A phenylalanine on one of the target's loops is the landmark of this site, with several hydrophobic side chains of the starting binder gathered around its ring. Nearby lie more aromatic residues and a helix rich in acidic ones. The target is a gamma-glutamylcyclotransferase from unclassified Zobellviridae, possibly just one domain of it, and the binder is a 91-residue minibinder.

Target sequence: MHKLIAVYGSLREGLHNHCVLNGAEKVGNTIIKGWDMFSLGGFPYVLKGEGDVVIEVYKVDNSDTLEDLDCLEGYPTFYDRVDDLDTEFGKASMYFMHNHYTVGNPAVESGDWFDYTTNGGR

Starting binder: SPEKVTIEDVLKAAEKVREFIDEETKEAIKKILKNPSQKELSILYDILVQIDVMAKEFPGLFSKEEYKEIAREKVLFLKKRNEKRLKEEAN

Here is the predicted structure of the unmutated complex.
């Protein structure tokens, strides 16, 4: 049994938390619609909105890895999780923040955290 | 964040949030840092950075005591994972 995990932030390939996925199979990259990304400096968050977000999708079949992901993301305290995100790869889980965290953080206009962090914060 | 988190990175992050680190949490951090994996260092670092960032960017989200409880729960979870890994490696 496995769960598809959509990641948009520090868990992405090449970023520092990728190791927490514990070698899970990357299914692919895609863009999801209906989400806006914002920066907290060292990591992003997404809210439901009208933008696009670049994600990577991983197949996680290890319960310890799922528990480590919840710990890393602070679920359910800091981040919440949607478990029925439609992707071209199937239904996936994704961590997001609720709208009551609206404090005017900088938008990541591209929705691409890897590009944002490697290209100077645009 | 650095490509590889070091013990010194974790200690610096812990200092920034020392007001949210009760004695039990402090002892758990010390225990993890005796024999950490790279994954454990990364998670521990991010727990501490998340507390720092959330308290600064969302000051009304949780009380100080709630942040302490969150830190303790997350660090104690990681300590249990560290202990489990070390037992498995000793087989």
């Amino acid at each position: 049994m496995h769960k598809l995990i959509a990641v948009y932030g520090s868990l992405r390939e090449g970023l520092h938390n990728h190791c927490v996925l514990n070698g899970a199979e990357k299914v692919g990259n895609t863009i999801i619609k209906g989400w806006d990304m914002f920066s907290l400096g060292g990591f992003p968050y997404v809210l439901k909105g009208e933008g696009d977000v670049v994600i990577e999708v991983y197949k996680v079949d290890n319960s310890d890895t799922l528990e480590d992901l919840d710990c890393l993301e602070g679920y359910p305290t800091f981040y919440d999780r949607v478990d029925d995100l439609d992707t071209e790869f199937g239904k996936a889980s994704m961590y997001f923040m609720h709208n009551h965290y609206t404090v005017g953080n900088p938008a990541v206009e591209s929705g691409d955290w890897f590009d944002y962090t490697t290209n100077g914060g645009r | 964040s650095p490509e590889k988190v070091t013990i010194e990175d974790v200690l610096k992050a812990a200092e920034k949030v020392r007001e949210f680190i009760d004695e039990e949490t402090k002892e758990a951090i010390k225990k993890i840092l005796k024999n950490p994996s790279q994954k454990e260092l990364s998670i521990l670092y991010d727990i501490l950075v998340q507390i720092d960032v959330m308290a600064k960017e969302f000051p009304g989200l949780f009380s100080k005591e709630e942040y302490k409880e969150i830190a303790r729960e997350k660090v104690l979870f990681l300590k249990k994972r560290n202990e489990k890994r070390l037992k498995e490696e000793a087989n």

The landmark is target F78, and the binder meets the site mainly with helices 3 and 4 and the loop between them. Each mutant is made from the best design so far, initially the starting binder. None of these binders has been made or tested, so every structure and outcome is a prediction.

## Mutant 1: K39->Q and R81->M

Binder K39, in helix 3, lies against target V20 and forms a salt bridge with target D68. Binder R81, in helix 4, pairs with target D64 and D68 and hydrogen-bonds to the D64 backbone.

The variant is likely to bind far less avidly than the starting design. No reliable bound structure emerges. Removing positive charges that face an acidic helix is a plausible cause, though the two mutations cannot be judged separately.

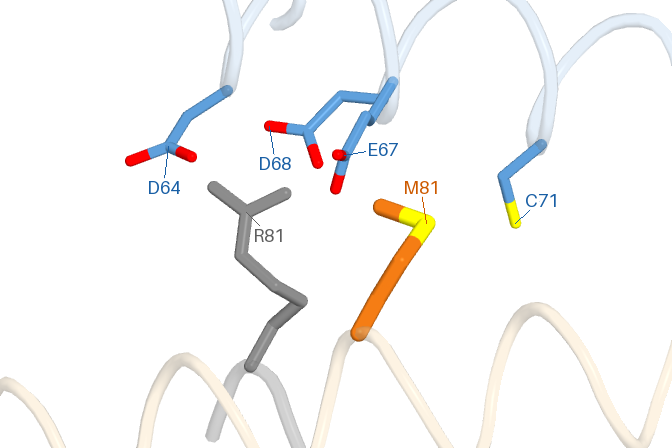
R81->M beside target D64, E67, D68 and C71, with the old side chain gray, the new one orange and the target's residues blue. Dashes in these pictures mark polar contacts in a single prediction; the discussion ignores those that don't recur across predictions.

## Mutant 2: E57->V and R81->E

Binder E57, in helix 3, touches target L40 and hydrogen-bonds to target N105. R81 again starts out paired with the target's aspartates.

The change is predicted to hurt binding badly, and the binder cannot be placed with confidence. Glutamate at 81 would put a negative charge beside the target's acids, so repulsion is a reasonable guess, but the valine may also contribute.

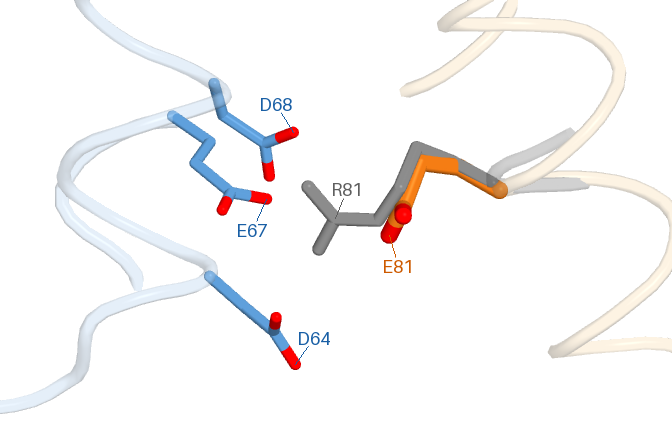
R81->E near target D64, E67 and D68.

## Mutant 3: L61->F

Binder L61 sits in the loop between helices 3 and 4, resting against target Y101.

Against the best design so far, L61->F likely loses on binding by a wide margin. There is no trustworthy complex to inspect, so contacts cannot explain the loss. Perhaps a broad, rigid ring does not fit this part of the loop.

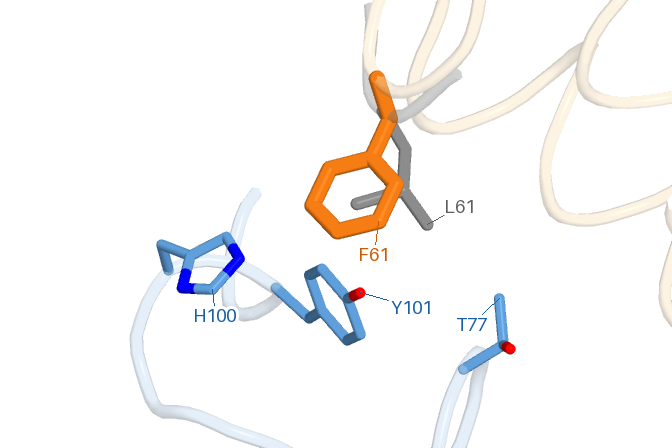
L61->F with target T77, H100 and Y101.

## Mutant 4: Q50->L

Binder Q50, in helix 3, lies against target F43 and F78 and hydrogen-bonds to the backbone of target L72.

Carrying Q50->L, the design is probably a stronger binder, and it becomes the best design so far. Leucine keeps contact with both rings and reaches target Y79, while the hydrogen bond goes and binder V53 leaves target F43. Burying a polar amide costs it favorable interactions with water, so a hydrocarbon side chain probably suits these aromatic surroundings better.

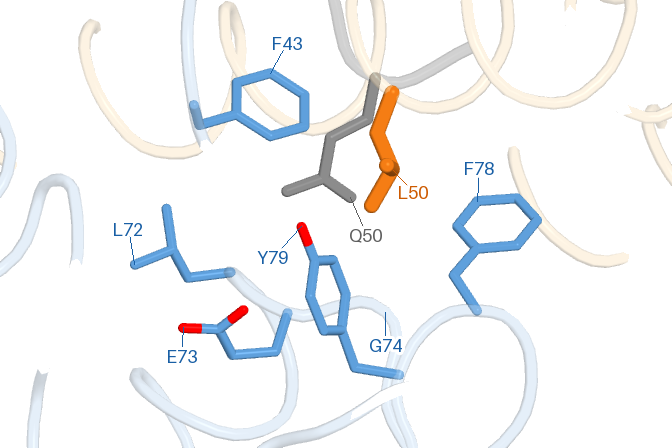
Q50->L among target F43, L72, E73, G74, F78 and Y79.

## Mutant 5: P2->M and S42->P

Binder P2, near the N-terminus, only grazes target G14, L15 and H16. Binder S42, in helix 3, now hydrogen-bonds to target N17 and the backbone of target H16.

Predicted affinity goes down, and the pair is dropped. M2 settles against target G14 and L15, but P42 makes no lasting contact. Binder K39 and I43 slip off target V20, and binder E40 approaches the like-charged target D68. Proline lacks serine's hydroxyl and tends to distort helices, which may outweigh new contacts elsewhere.

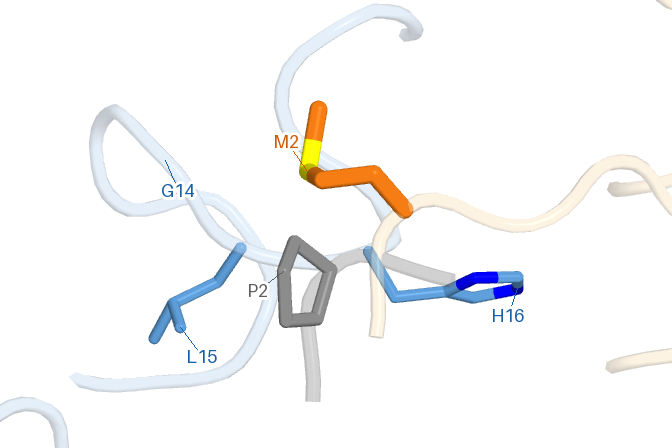
P2->M beside target G14, L15 and H16.

## Mutant 6: E57->Q

In the current design, binder E57 hydrogen-bonds to target N105.

The mutation is expected to leave affinity about the same, and it is not kept. Q57 only brushes target L40 and N105, and binder F58 loses touch with target V103. The charge and hydrogen bond at 57 appear to be worth little.

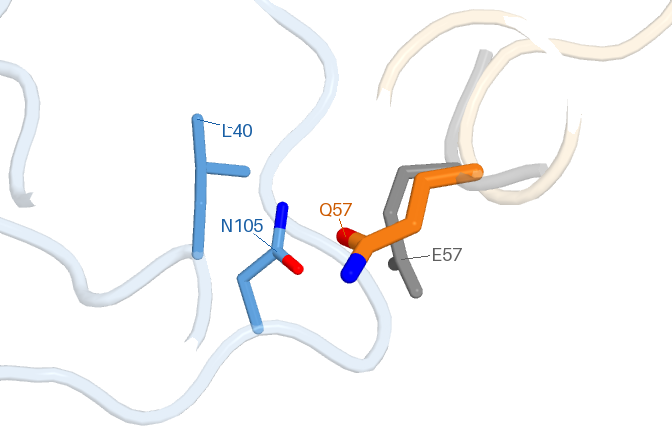
E57->Q near target L40 and N105.

## Mutant 7: V53->F and F77->R

Binder V53, in helix 3, touches target L40. Binder F77, in helix 4, lies across target E67 and C71.

This variant is likely to bind far less avidly than the best design so far, and it yields no dependable bound arrangement. A ring at 53 could crowd the interface, while arginine at 77, despite the nearby acids, gives up a flat hydrophobic face. Either could be responsible.

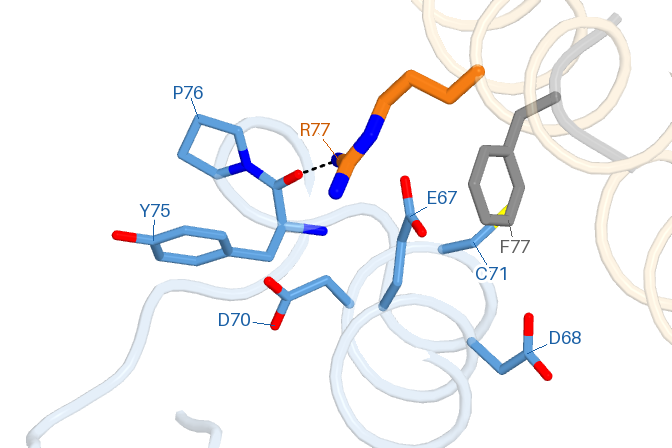
F77->R with target E67, D68, D70, C71, Y75 and P76.

## Mutant 8: S42->Q and I43->E

Binder S42 hydrogen-bonds to target H16 and N17. Its helix 3 neighbor I43 nestles among target V20, D68 and L72.

The change is computed to hurt binding severely, leaving the binder's position uncertain. Glutamate would bring a negative charge against hydrophobic side chains and target D68, and glutamine may be too long to reproduce serine's hydrogen bonds.

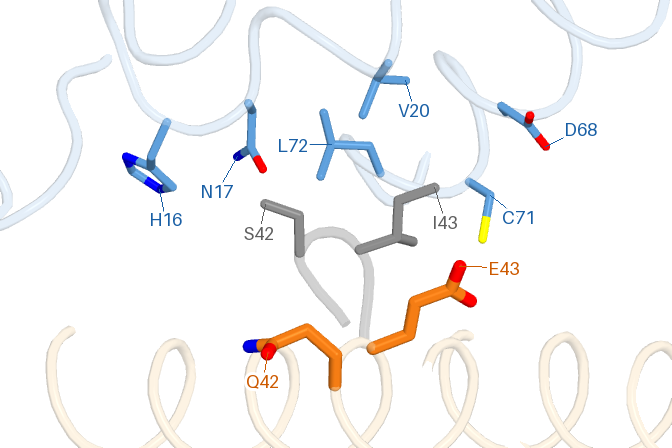
I43->E and S42->Q with target H16, N17, V20, D68, C71 and L72.

## Mutant 9: D46->S and F58->Y

Binder D46, in helix 3, hydrogen-bonds to target H16 and N17 and touches target L72. Binder F58, in the loop, contacts target M97, Y101 and V103.

Against the best design so far, this pair likely wins on binding by a large margin, and both mutations are carried forward. S46 retains the target N17 bond and L72 contact. Y58 stays against target Y101 and hydrogen-bonds to its backbone and to target N105, which binder E57 releases.

Tyrosine's hydroxyl may anchor the loop, and serine may ease the cost of burying a charge. Their shares of the gain are unknown.

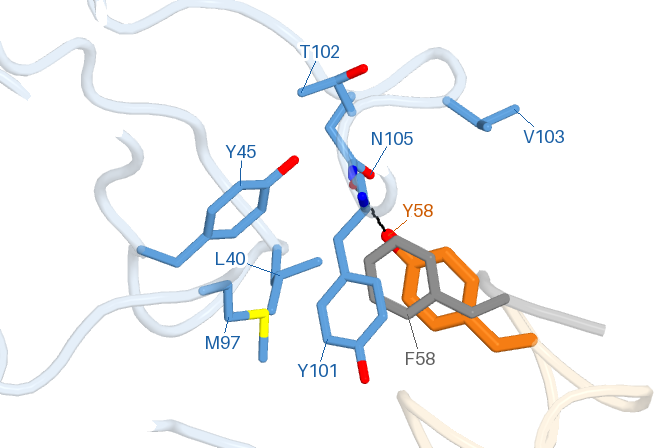
F58->Y among target L40, Y45, M97, Y101, T102, V103 and N105.

## Mutant 10: I43->H and Y58->W

Binder I43 now touches target V20, D68, C71 and L72, while binder Y58 links target Y101 and N105.

Carrying both mutations, the design probably binds about as well as the best design so far, which stays in place. H43 keeps isoleucine's partners and adds backbone hydrogen bonds to target D68 and L72. W58 spreads over target L40, Y45, M97, Y101, T102 and V103, keeping the Y101 backbone bond but losing N105. Broader contact brings no predicted gain, though one mutation might be offsetting the other.

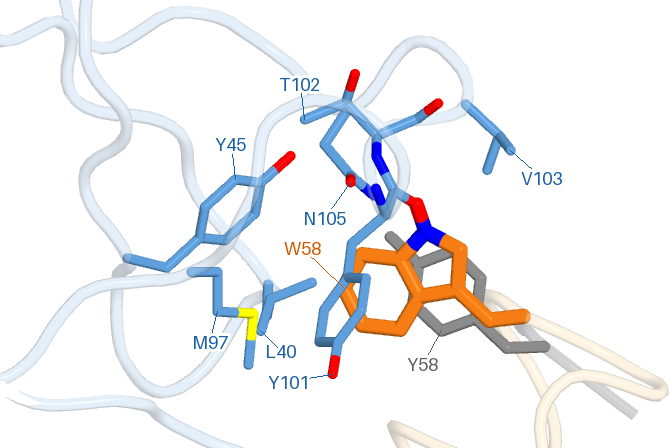
Y58->W among target L40, Y45, M97, Y101, T102, V103 and N105.

## Mutant 11: E57->Q and K79->L

Binder E57 by now only skims target N105, and binder K79, in helix 4, has no persistent partner on the target.

Predicted affinity goes up, making this the best design so far. Q57 brushes target L40 and N105, L79 stays off the interface, and binder S42 regains its hydrogen bond to target N17. These contacts explain little. E57->Q was neutral alone, which hints at an indirect effect of L79, but that comparison preceded the mutations at 46 and 58.

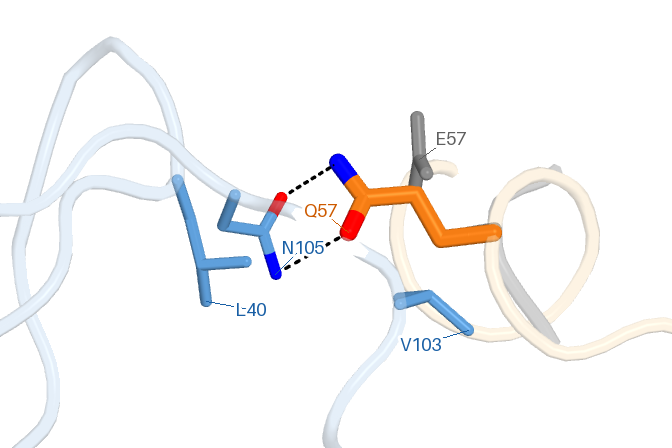
E57->Q near target L40, V103 and N105.

## Mutant 12: L61->M

At this stage, binder L61 makes only glancing contact with target Y101.

The mutation is predicted to leave affinity essentially unchanged and is not adopted. M61 rests more fully on target Y101, while binder M54 loses target M97. A flexible chain may be accommodated here more easily than the phenylalanine tried earlier.

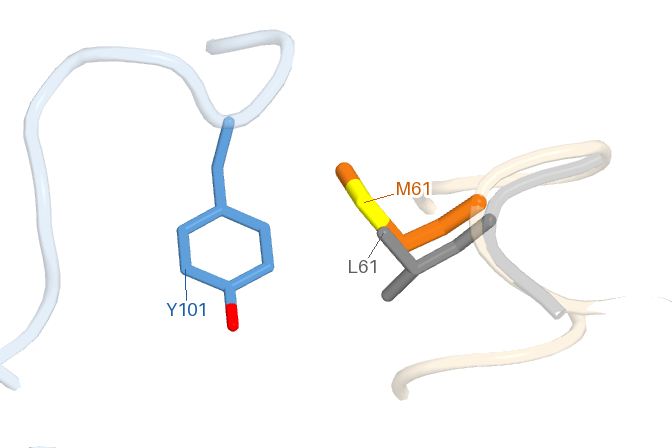
L61->M beside target Y101.

## Mutant 13: V49->W and R81->I

Binder V49, in helix 3, touches target F43. Binder R81 now forms salt bridges with target D64, E67 and D68.

The variant is likely to bind much less avidly than the best design so far. W49 covers target L40 through F43, but binder L50 loses target F43 and E73, and binder M54 loses target M97. I81 scarcely reaches target D68. Both the missing salt bridges and displacement by the bulky tryptophan are plausible causes.

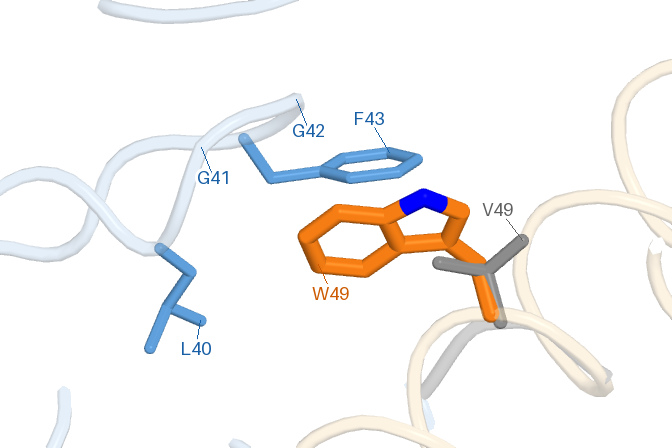
V49->W against target L40, G41, G42 and F43.

## Mutant 14: K74->S and F77->L

Binder K74, in helix 4, runs along target C71 and G74 and hydrogen-bonds to the backbone of target Y75. Binder F77 covers target E67 and C71.

The change is expected to hurt binding and is discarded. S74 only grazes target C71, and L77 finds no stable partner. Farther away, binder Y58 loses its bond to target N105, and binder F62 leaves target F78. The smaller side chains probably cannot span the gap to the target.

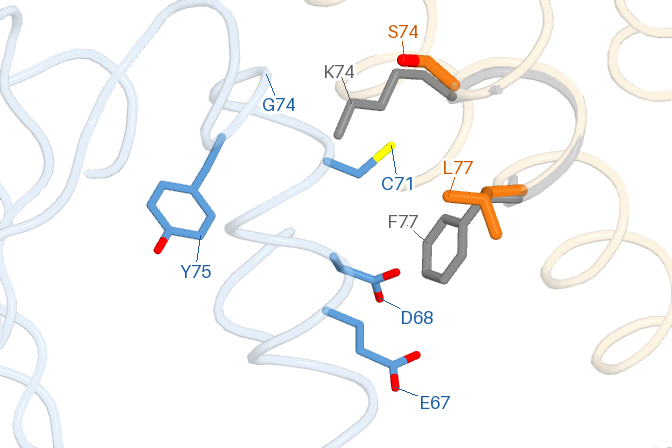
K74->S and F77->L with target E67, D68, C71, G74 and Y75.

## Mutant 15: R81->H and K84->Y

Binder R81 engages target D64, E67 and D68, and binder K84, one turn along helix 4, forms a salt bridge with target D64.

Against the best design so far, this pair likely loses heavily on binding. H81 hardly meets target D68, Y84 holds no contact, and binder K74 leaves target C71. Histidine is shorter than arginine and mostly uncharged at neutral pH, and tyrosine is neutral, so lost charge pairing is the likely explanation.

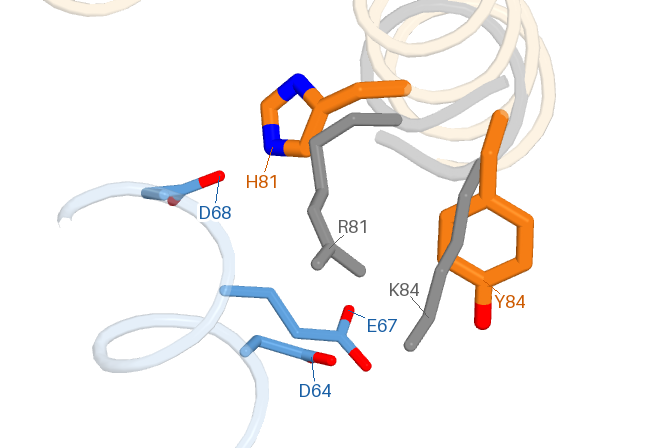
R81->H and K84->Y facing target D64, E67 and D68.

## Mutant 16: I43->L

Binder I43 sits among target V20, D68, C71 and L72.

Carrying I43->L, the design is probably a weaker binder, so isoleucine stays. L43 misses target C71, binder S42 loses its bond to target N17, and binder L50 loses target E73 and Y79. Leucine is the same size but branches differently, which may shift helix 3. Histidine kept the C71 contact in a neutral mutant, so fit may matter more than hydrophobicity alone.

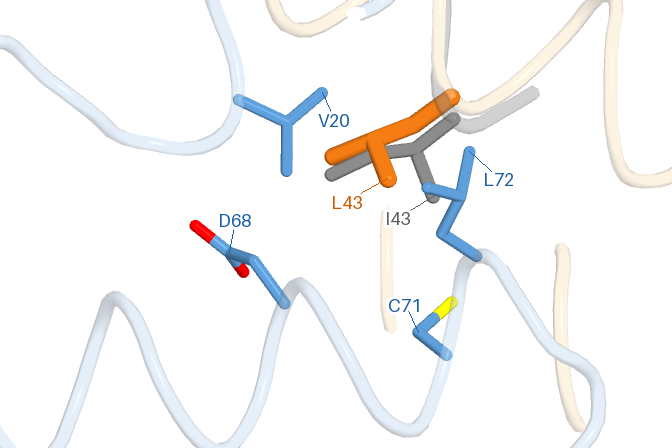
I43->L among target V20, D68, C71 and L72.

## Mutant 17: V49->F and L50->Y

Binder V49 touches target F43, and binder L50 contacts target F43, E73, F78 and Y79.

Predicted affinity goes down, and neither mutation is kept. F49 adds contact with target L40, and Y50 keeps leucine's partners while hydrogen-bonding to target Y79. Yet binder M54, Y58 and F62 lose their respective contacts with target M97, N105 and F78. The added bulk may pry neighboring residues away, as it may have with tryptophan at 49.

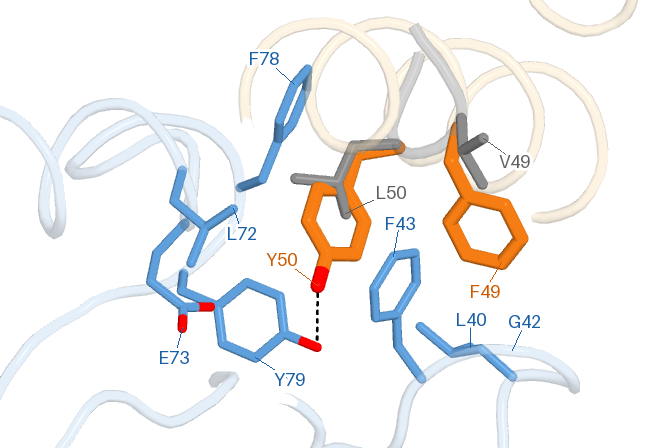
L50->Y and V49->F with target L40, G42, F43, L72, E73, F78 and Y79.

## What the predictions favor

The best design overall is mutant 11, carrying D46->S, Q50->L, E57->Q, F58->Y and K79->L. It is predicted to bind far better than the starting binder, with a confidently modelled interface.

Final binder: SPEKVTIEDVLKAAEKVREFIDEETKEAIKKILKNPSQKELSILYSILVLIDVMAKQYPGLFSKEEYKEIAREKVLFLLKRNEKRLKEEAN

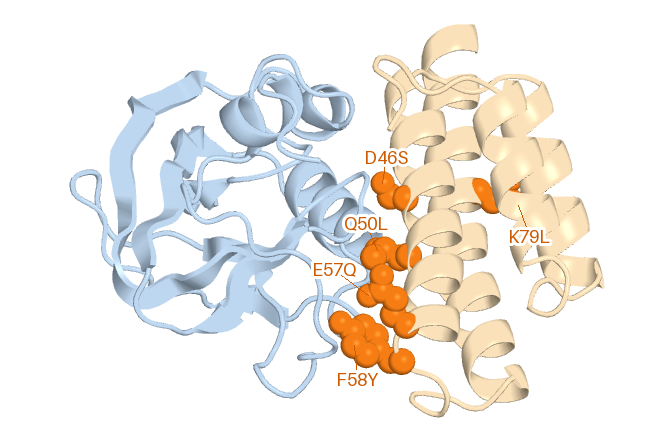
The whole final complex, with the target pale blue, the binder pale orange and the side chains that differ from the start as orange spheres.

The predictions favor a hydrophobic center around target F43 and F78. Leucine at binder position 50 is the only improvement isolated by a single mutation. Binder I51, M54, F62, Y67 and I70 also surround target F78, though none was varied.

On one flank, the target's acidic helix appears to want long, positive side chains: binder K39, R81 and K84. Every mutant replacing R81 is predicted to bind far worse, although each carries a second mutation. Binder I43, K74 and F77 fit around target C71, and serines at binder 42 and 46 suit the area around target N17 and L72. On the other flank, the favored design uses tyrosine at binder 58 to touch target Y101 and hydrogen-bond to target N105.

The clearest substitutions to avoid are phenylalanine at binder 61 and leucine at 43. Paired mutations also argue against losing positive charge near the acidic helix, glutamate at 43, proline at 42, smaller side chains at 74 and 77, and large rings at 49, 50 and 53.